Engineer: The target is a single-stranded DNA-binding protein from Bacteroidota.

Its sequence is: MMTTKNKVQLIGRMGMNPELNTLPTGTKMTKFSLAVNEGYKNSQGEFVKQTFWFNLVAWGKTAEAIVKNFEKGSEVAIEGKLQSHEYADKEGIKRRTIDILVSQIEKYESPEPKVAPVEFM

The starting binder is a 117-residue nanobody: QVQLQESGGGLVQPGGSLRLSCAASGSISSRDFVGWYRQAPGKQREPVAISNSYPPAKYAEPVKGRFTISRDNAQNKVYLQMNSLKPEDTAVYYCWLWDFDDDAVSWGQGTQVTVSS

This is the structural model for those sequences.
Amino acid sequence: MMTTKNKVQLIGRMGMNPELNTLPTGTKMTKFSLAVNEGYKNSQGEFVKQTFWFNLVAWGKTAEAIVKNFEKGSEVAIEGKLQSHEYADKEGIKRRTIDILVSQIEKYESPEPKVAPVEFM
Amino acid sequence: QVQLQESGGGLVQPGGSLRLSCAASGSISSRDFVGWYRQAPGKQREPVAISNSYPPAKYAEPVKGRFTISRDNAQNKVYLQMNSLKPEDTAVYYCWLWDFDDDAVSWGQGTQVTVSS
């Protein structure tokens, strides 16, 4: 039996207001999207921006805290792990999706700059 | 909306075993939650077991170690293996499915389990 290590850390903005779902057992859950923006300069010196979207899921007290404290546009730092899921779509075709199971979330606050925000960062 | 139909209930003596089956009319995704729940005569409904897509299945305390939930997503079925049955397990057993994508729950019609000497 192999031990597998599975950890994800992301900083991004929530793409939707999270809603709290209650399963028949009373278990709480929420799901939301997270936009992670990345950029780099290409070989011509041009700045290229990319946004990557991730599906996040949270359970129990973590789900309750997310719905209570965050909304669309909130910038958050999350810690969690990857979950791979397989399902058949409406046409019967097998599909695979990746979700991130959130274990910790907090408001992300960048260090405050001491100089003007434009051109000097 | 997925429709659910239970089977496999019946009369069994204490210490015996039963396997409940729940057939779904549509696809069960690995993202969906499935579970079992029961209601004894004159009592409130109570959860029995839930199968999550990744963490281990969870069980109500009275059934831990005796009951096992399982699922066969390819055949759209959910099962409850009930071992070491006791008279207090007598109840109507319901399966349920929570559709992850639609945030919708479906309930079965129930199957009677009677554990009696």

What is the site like?

Analyst: It consists mostly of strands, with adjoining loops, and mixes nonpolar target residues such as Leu23, Met29 and Trp59 with charged ones such as Lys31 and Asp99. Numbering is sequential along each chain, not an antibody scheme. All structures and outcomes are computed rather than measured, with effects judged by comparing predicted interfaces. Each step is compared with the reference, the best design so far.

Engineer: The first step is Arg31→Lys + Tyr54→Pro. In CDR1, Arg31 touches target His85 and Thr97 and forms a salt bridge with Asp99; in CDR2, Tyr54 rests on target Gln83. What happens to the interaction?

Analyst: It is predicted to loosen greatly, so the starting design remains the reference. The variant cannot be placed reliably, and neither substitution can be blamed separately.

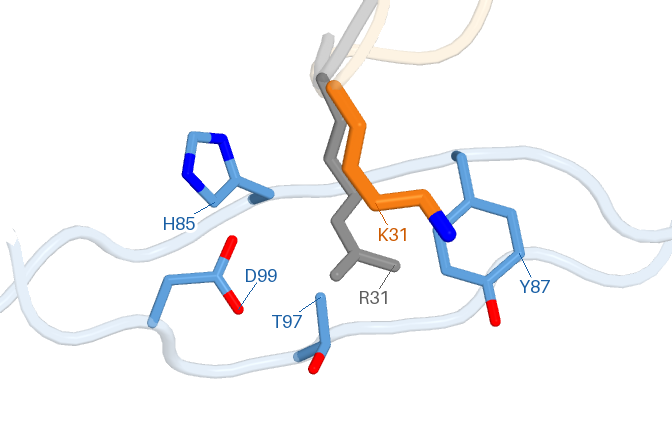
Arg31→Lys overlaid on the earlier pose, with the old side chain gray, the new one orange, and target His85, Tyr87, Thr97 and Asp99 blue. The close-ups each come from a single predicted structure, whose polar contacts are dashed; the text counts only contacts that most of the models share.

Engineer: Binder Ser27 grazes target Ala88, and Asp101 in CDR3 grazes target Lys31. Is Ser27→Asp + Asp101→Phe tolerated without loss of affinity?

Analyst: No, predicted affinity falls sharply, with no dependable pose. Such marginal contacts don't explain the loss.

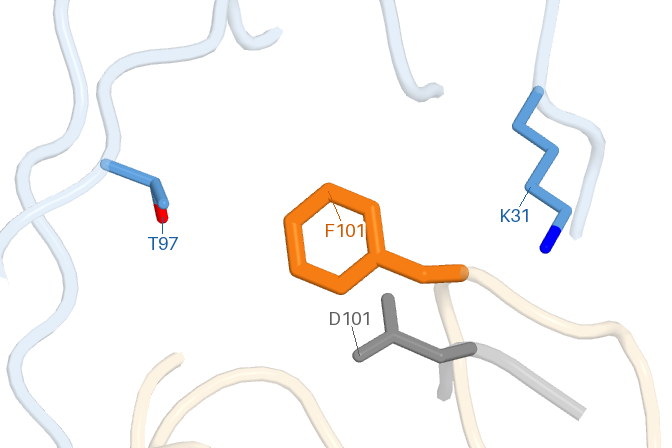
Asp101→Phe with target Lys31 and Thr97.

Engineer: Binder Ser30 hydrogen-bonds to the backbone of target Glu86, partly through its own backbone. Does Ser30→Val affect binding?

Analyst: It seems to: predicted binding weakens and the placement becomes uncertain. Valine has no hydroxyl, which may matter in this version of the interface.

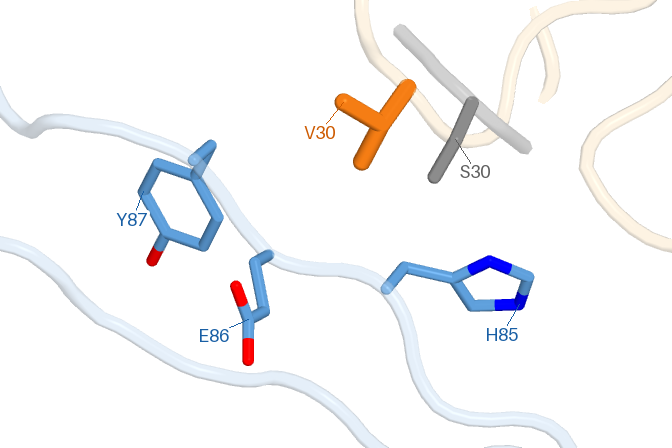
Ser30→Val with target His85, Glu86 and Tyr87.

Engineer: Binder Tyr54 contacts target Gln83. Phe100 in CDR3 lies against target Met29, Lys31 and Val57, its backbone hydrogen-bonding to that lysine. What does Tyr54→Pro + Phe100→Trp do?

Analyst: It tightens the modelled interaction, and both substitutions enter the reference. Pro54 makes no persistent contact, while Trp100 keeps the phenylalanine's partners. The larger ring may cover that patch better, though its effect isn't isolated.

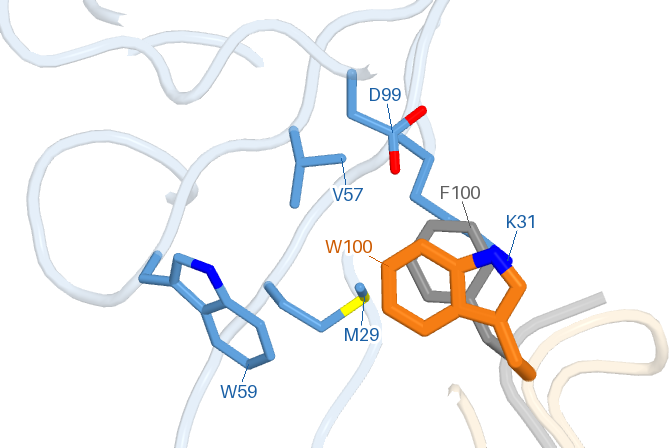
Phe100→Trp with target Met29, Lys31, Val57 and Trp59.

Engineer: Phe33 in CDR1 sits against target Leu23 and Trp59. Is Phe33→Ile tolerated?

Analyst: Yes, with predicted affinity about unchanged, but it isn't carried forward. Isoleucine keeps both partners, and binder Ser29 picks up target Tyr87. A nonpolar side chain apparently suffices without a ring.

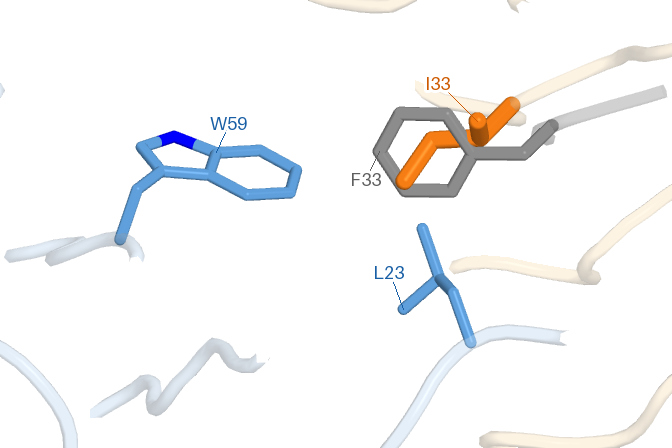
Phe33→Ile with target Leu23 and Trp59.

Engineer: Binder Ser30 bonds to target Glu86's backbone, while Pro55 in CDR2 has no lasting contact. Tell me whether Ser30→Val + Pro55→Phe affects binding.

Analyst: It seems to: computed binding weakens greatly. No reliable pose emerges, so the cause is unresolved.

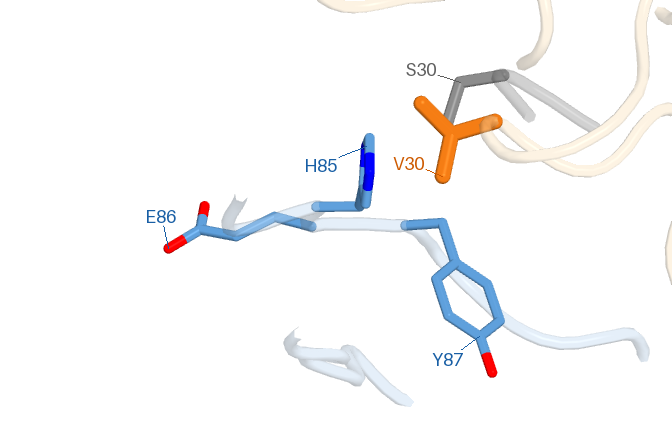
Ser30→Val beside target His85, Glu86 and Tyr87.

Engineer: Binder Arg31 now leans on target Tyr87, and binder Trp100 on target Met29, Lys31 and Val57. Say what Arg31→Lys + Trp100→Tyr does to the interaction.

Analyst: It is predicted to loosen substantially, leaving the pose in doubt. A smaller ring may cover the patch less well, but the lysine could also contribute.

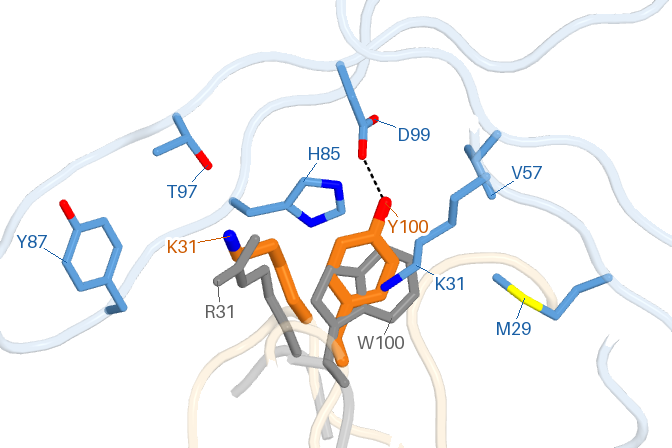
Trp100→Tyr and Arg31→Lys with target Met29, Lys31, Val57, His85 and Tyr87.

Engineer: Binder Phe33 still touches target Leu23 and Trp59, and binder Pro55 still lacks a partner. Is Phe33→Ile + Pro55→Phe tolerated?

Analyst: Yes, and predicted affinity even improves, making this the reference. Ile33 keeps both contacts, and Phe55 reaches target Trp59 and Leu101. Binder Asn52 also meets target Trp59, and binder Pro54 meets target Gln83. Since Ile33 alone changes little, the gain probably comes from Phe55 covering nonpolar surface, perhaps helped by Ile33.

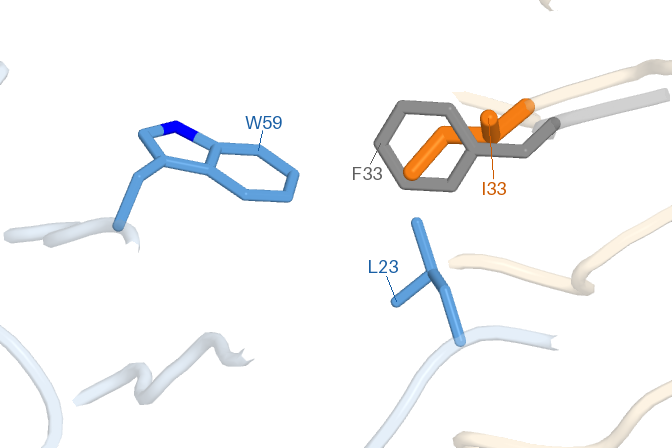
Phe33→Ile beside target Leu23 and Trp59.

Engineer: Binder Ser30 retains its bond to target Glu86's backbone. Does Ser30→Val affect binding in this reference?

Analyst: It seems to: predicted binding improves, and Val30 is kept. It nestles against target His85 and Tyr87. Binder Ser53 and Pro54 also engage that histidine, while binder Ile50 and Trp96 leave target Thr25. The same substitution hurts the starting design, so the intervening changes probably allow a seating that suits valine.

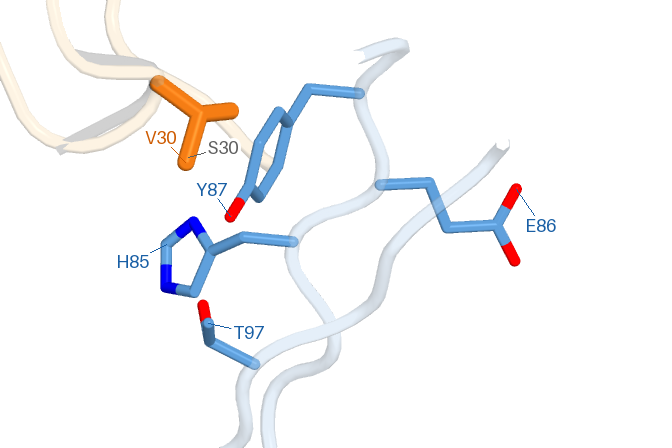
Ser30→Val, with the old binder overlaid on the new pose, near target His85, Glu86 and Tyr87.

Engineer: Binder Arg31 now touches target His85 and pairs with Asp99; binder Trp100 covers target Met29, Lys31, Val57 and Trp59. What does Arg31→Lys + Trp100→Phe do?

Analyst: It loosens the predicted interaction severely, with no trustworthy placement. Shrinking two contact residues together may remove too much packing.

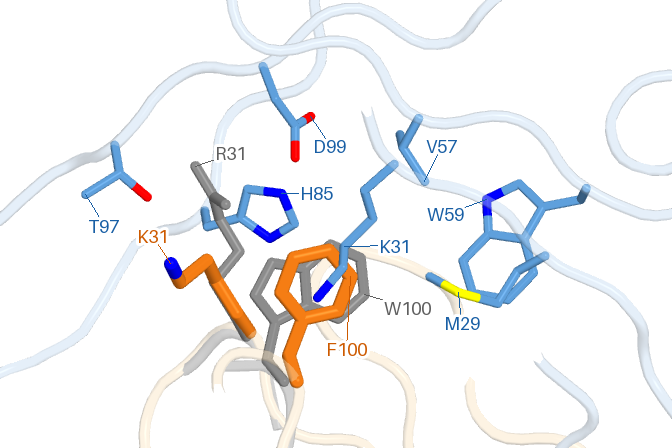
Trp100→Phe and Arg31→Lys overlaid on the earlier pose, with target Met29, Trp59, His85 and Asp99.

Engineer: Asp103 in CDR3 hydrogen-bonds to target Asn21 and forms a salt bridge with target Lys31. Is Asp103→Gln tolerated?

Analyst: No, much of the predicted affinity is lost. Glutamine keeps the hydrogen bond and still touches the lysine, but cannot pair with its charge, which is the likely cause. Among other shifts, binder Trp100 loses target Met29.

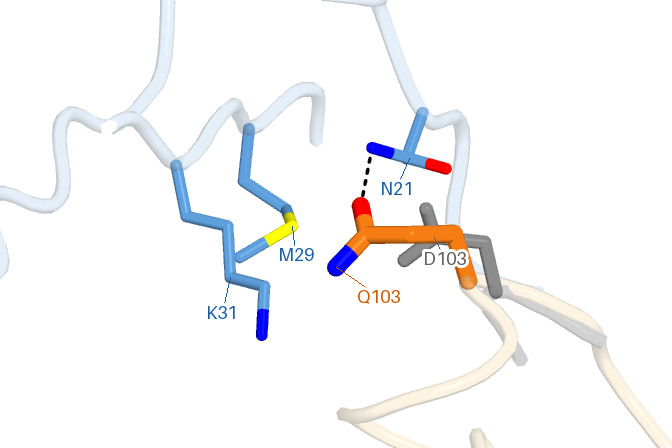
Asp103→Gln with target Asn21, Met29 and Lys31.

Engineer: Binder Pro54 rests on target Gln83 and His85, and Trp98 in CDR3 on target Asn21 and Leu23. Does Pro54→Ser + Trp98→Lys affect binding?

Analyst: Apparently so: modelled binding is far weaker and the pose uncertain. Serine may relax the loop, while lysine replaces a broad ring with a charge; either could be costly.

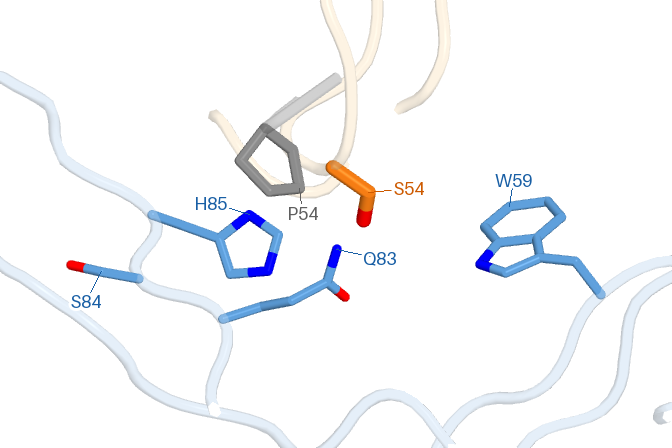
Pro54→Ser overlaid on the earlier pose, with target Trp59, Gln83 and His85.

Engineer: Ser53 in CDR2 hydrogen-bonds to target His85. What does Ser53→Asn do to the interaction?

Analyst: Nothing notable; it is predicted to hold, and the reference keeps serine. Asparagine only brushes the histidine, suggesting that this hydrogen bond adds little.

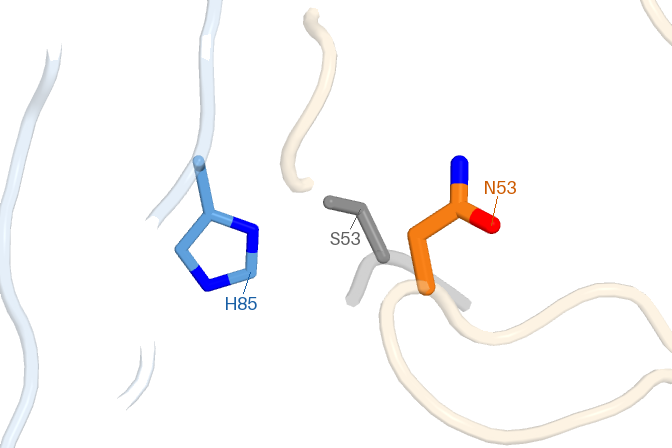
Ser53→Asn with target His85.

Engineer: Binder Arg31 engages target His85 and Asp99, while Ile50 in CDR2 skims target Thr25. Is Arg31→Tyr + Ile50→Leu tolerated?

Analyst: No, expected affinity drops steeply, without a credible pose. Losing the positive charge opposite target Asp99 is a plausible cause, though the leucine's share is unknown.

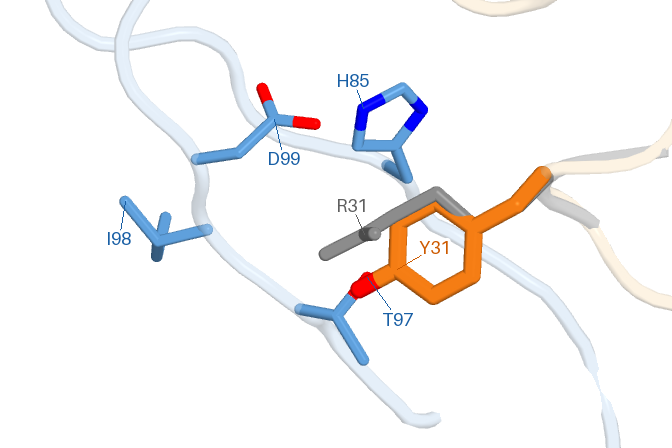
Arg31→Tyr overlaid on the earlier pose, with target His85, Thr97 and Asp99.

Engineer: Binder Ile33 contacts target Leu23 and Trp59, and binder Pro54 contacts target Gln83 and His85. Tell me whether Ile33→Gln + Pro54→His affects binding.

Analyst: It seems to: predicted binding weakens greatly. Gln33 keeps the same neighbours, and His54 touches target Trp59 and His85 and hydrogen-bonds to Asp99. Binder Asp103 loses its bond to target Asn21. Placing an amide against nonpolar residues, or giving up proline's rigidity, may outweigh the new contacts.

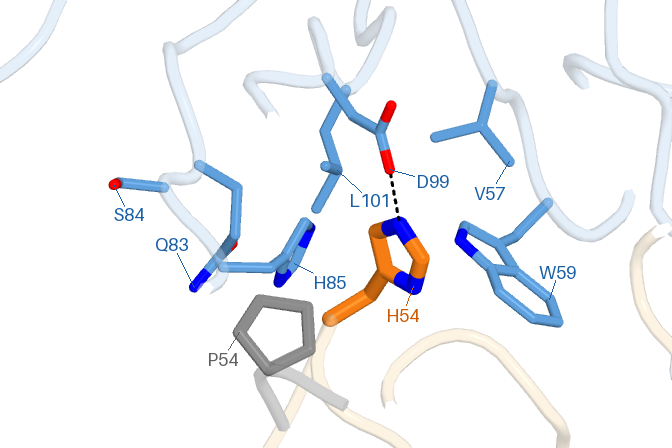
Pro54→His with target Trp59, Gln83, His85 and Asp99.

Engineer: Ser27 in CDR1 just reaches target Lys90, and Trp96 in CDR3 lies on target Pro24. What does Ser27→Arg + Trp96→Tyr do?

Analyst: It loosens the computed interaction drastically, and the binder has no clear placement. Arginine might repel the lysine, or tyrosine might cover the proline less well.

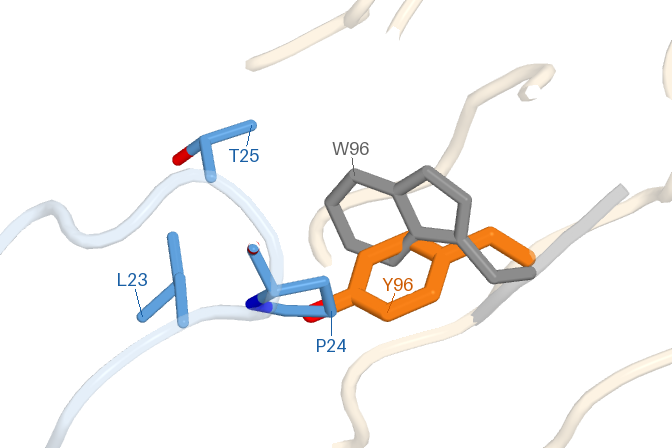
Trp96→Tyr overlaid on the earlier pose, with target Leu23, Pro24 and Thr25.

Engineer: Binder Arg31 meets target His85 and Asp99, and binder Trp98 meets target Asn21 and Leu23. Is Arg31→Lys + Trp98→Tyr tolerated?

Analyst: Yes, and predicted affinity even improves; both join the reference. Binder Lys31 preserves arginine's packing and salt bridge. Tyr98 keeps tryptophan's partners, adds target Met29 and hydrogen-bonds to target Asn21 and Lys31, while binder Asp103 loses its bond to Asn21. Tyrosine's hydroxyl may suit this partly polar patch, although the two substitutions aren't separated.

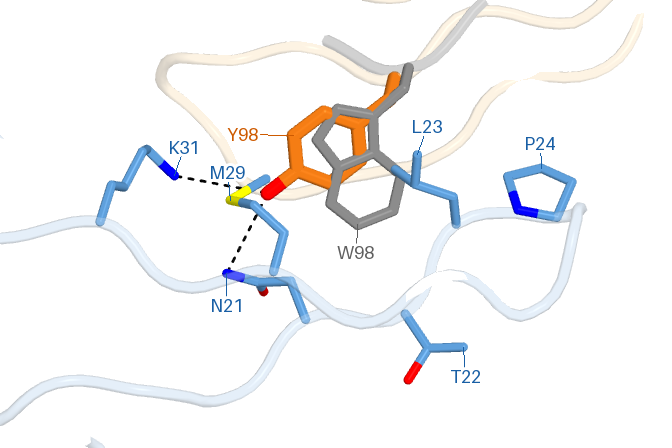
Trp98→Tyr with target Asn21, Leu23, Met29 and Lys31.

Engineer: Binder Val30 sits against target His85 and Tyr87, and binder Trp96 against target Pro24. Does Val30→Ala + Trp96→Tyr affect binding?

Analyst: It seems to: predicted binding is much weaker, with an unreliable pose. Both side chains shrink, so packing could suffer at either place.

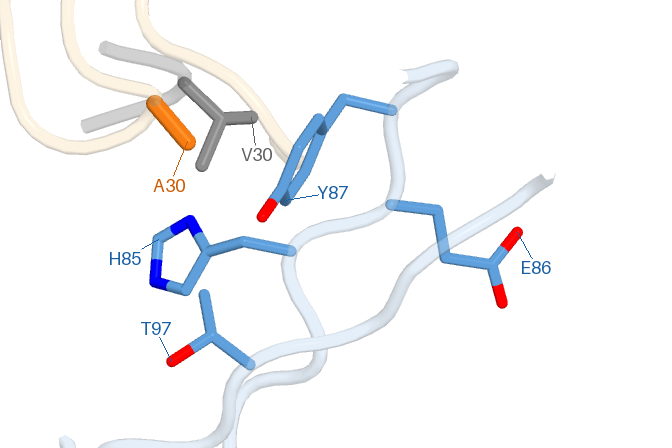
Val30→Ala overlaid on the earlier pose, with target His85, Glu86 and Tyr87.

Engineer: Binder Pro54 lies against target Gln83 and His85. Say what Pro54→Thr does to the interaction.

Analyst: It is predicted to loosen greatly. Threonine only grazes target Trp59, Gln83 and Leu101, and binder Asn52 loses its contact with that tryptophan. Proline probably holds CDR2 in a shape that fits this surface.

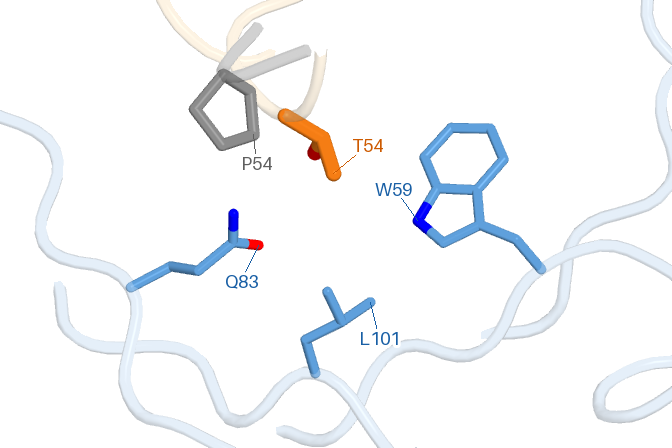
Pro54→Thr, with the old binder overlaid on the new pose, near target Trp59, Gln83 and Leu101.

Engineer: Which design comes out best overall?

Analyst: The one carrying Ser30→Val + Arg31→Lys + Phe33→Ile + Tyr54→Pro + Pro55→Phe + Trp98→Tyr + Phe100→Trp. It is predicted to bind far better than the start, with a confidently modelled interface.

Its sequence is: QVQLQESGGGLVQPGGSLRLSCAASGSISVKDIVGWYRQAPGKQREPVAISNSPFPAKYAEPVKGRFTISRDNAQNKVYLQMNSLKPEDTAVYYCWLYDWDDDAVSWGQGTQVTVSS

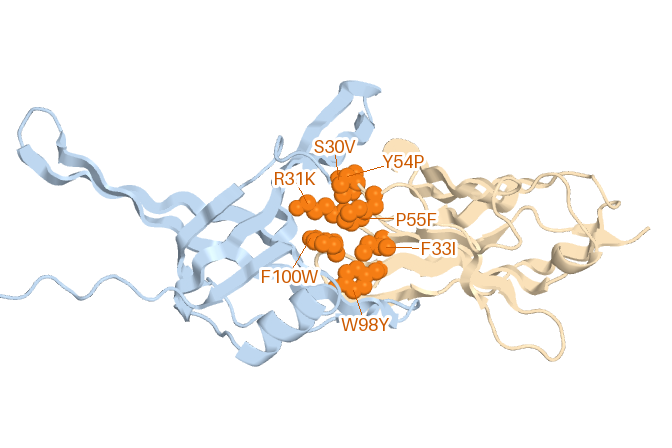
The whole final complex, with the target pale blue, the binder pale orange and side chains that differ from the start as orange spheres.

Engineer: What does this target want from a binder?

Analyst: The predictions favor nonpolar cover for target Leu23, Trp59 and Leu101, supplied by binder Ile33 and Phe55, and a large ring, binder Trp100, over target Met29 and Val57. Binder Tyr98 combines packing with hydrogen bonds, while binder Trp96, Val105 and framework Tyr37 and Trp107 gather around target Pro24. Near target His85, they favor a rigid binder Pro54 and, once the other positions suit it, Val30.

They also favor two charge pairs: binder Asp103 with target Lys31, and a positive residue at binder position 31 with target Asp99. Lysine there comes out ahead only alongside Tyr98, so it is not a general improvement on arginine.

The clearest changes to avoid are neutralizing binder Asp103 and replacing Pro54. Paired substitutions also argue, less firmly, against smaller rings at binder positions 96 and 100, a polar residue at 33 and lysine at 98.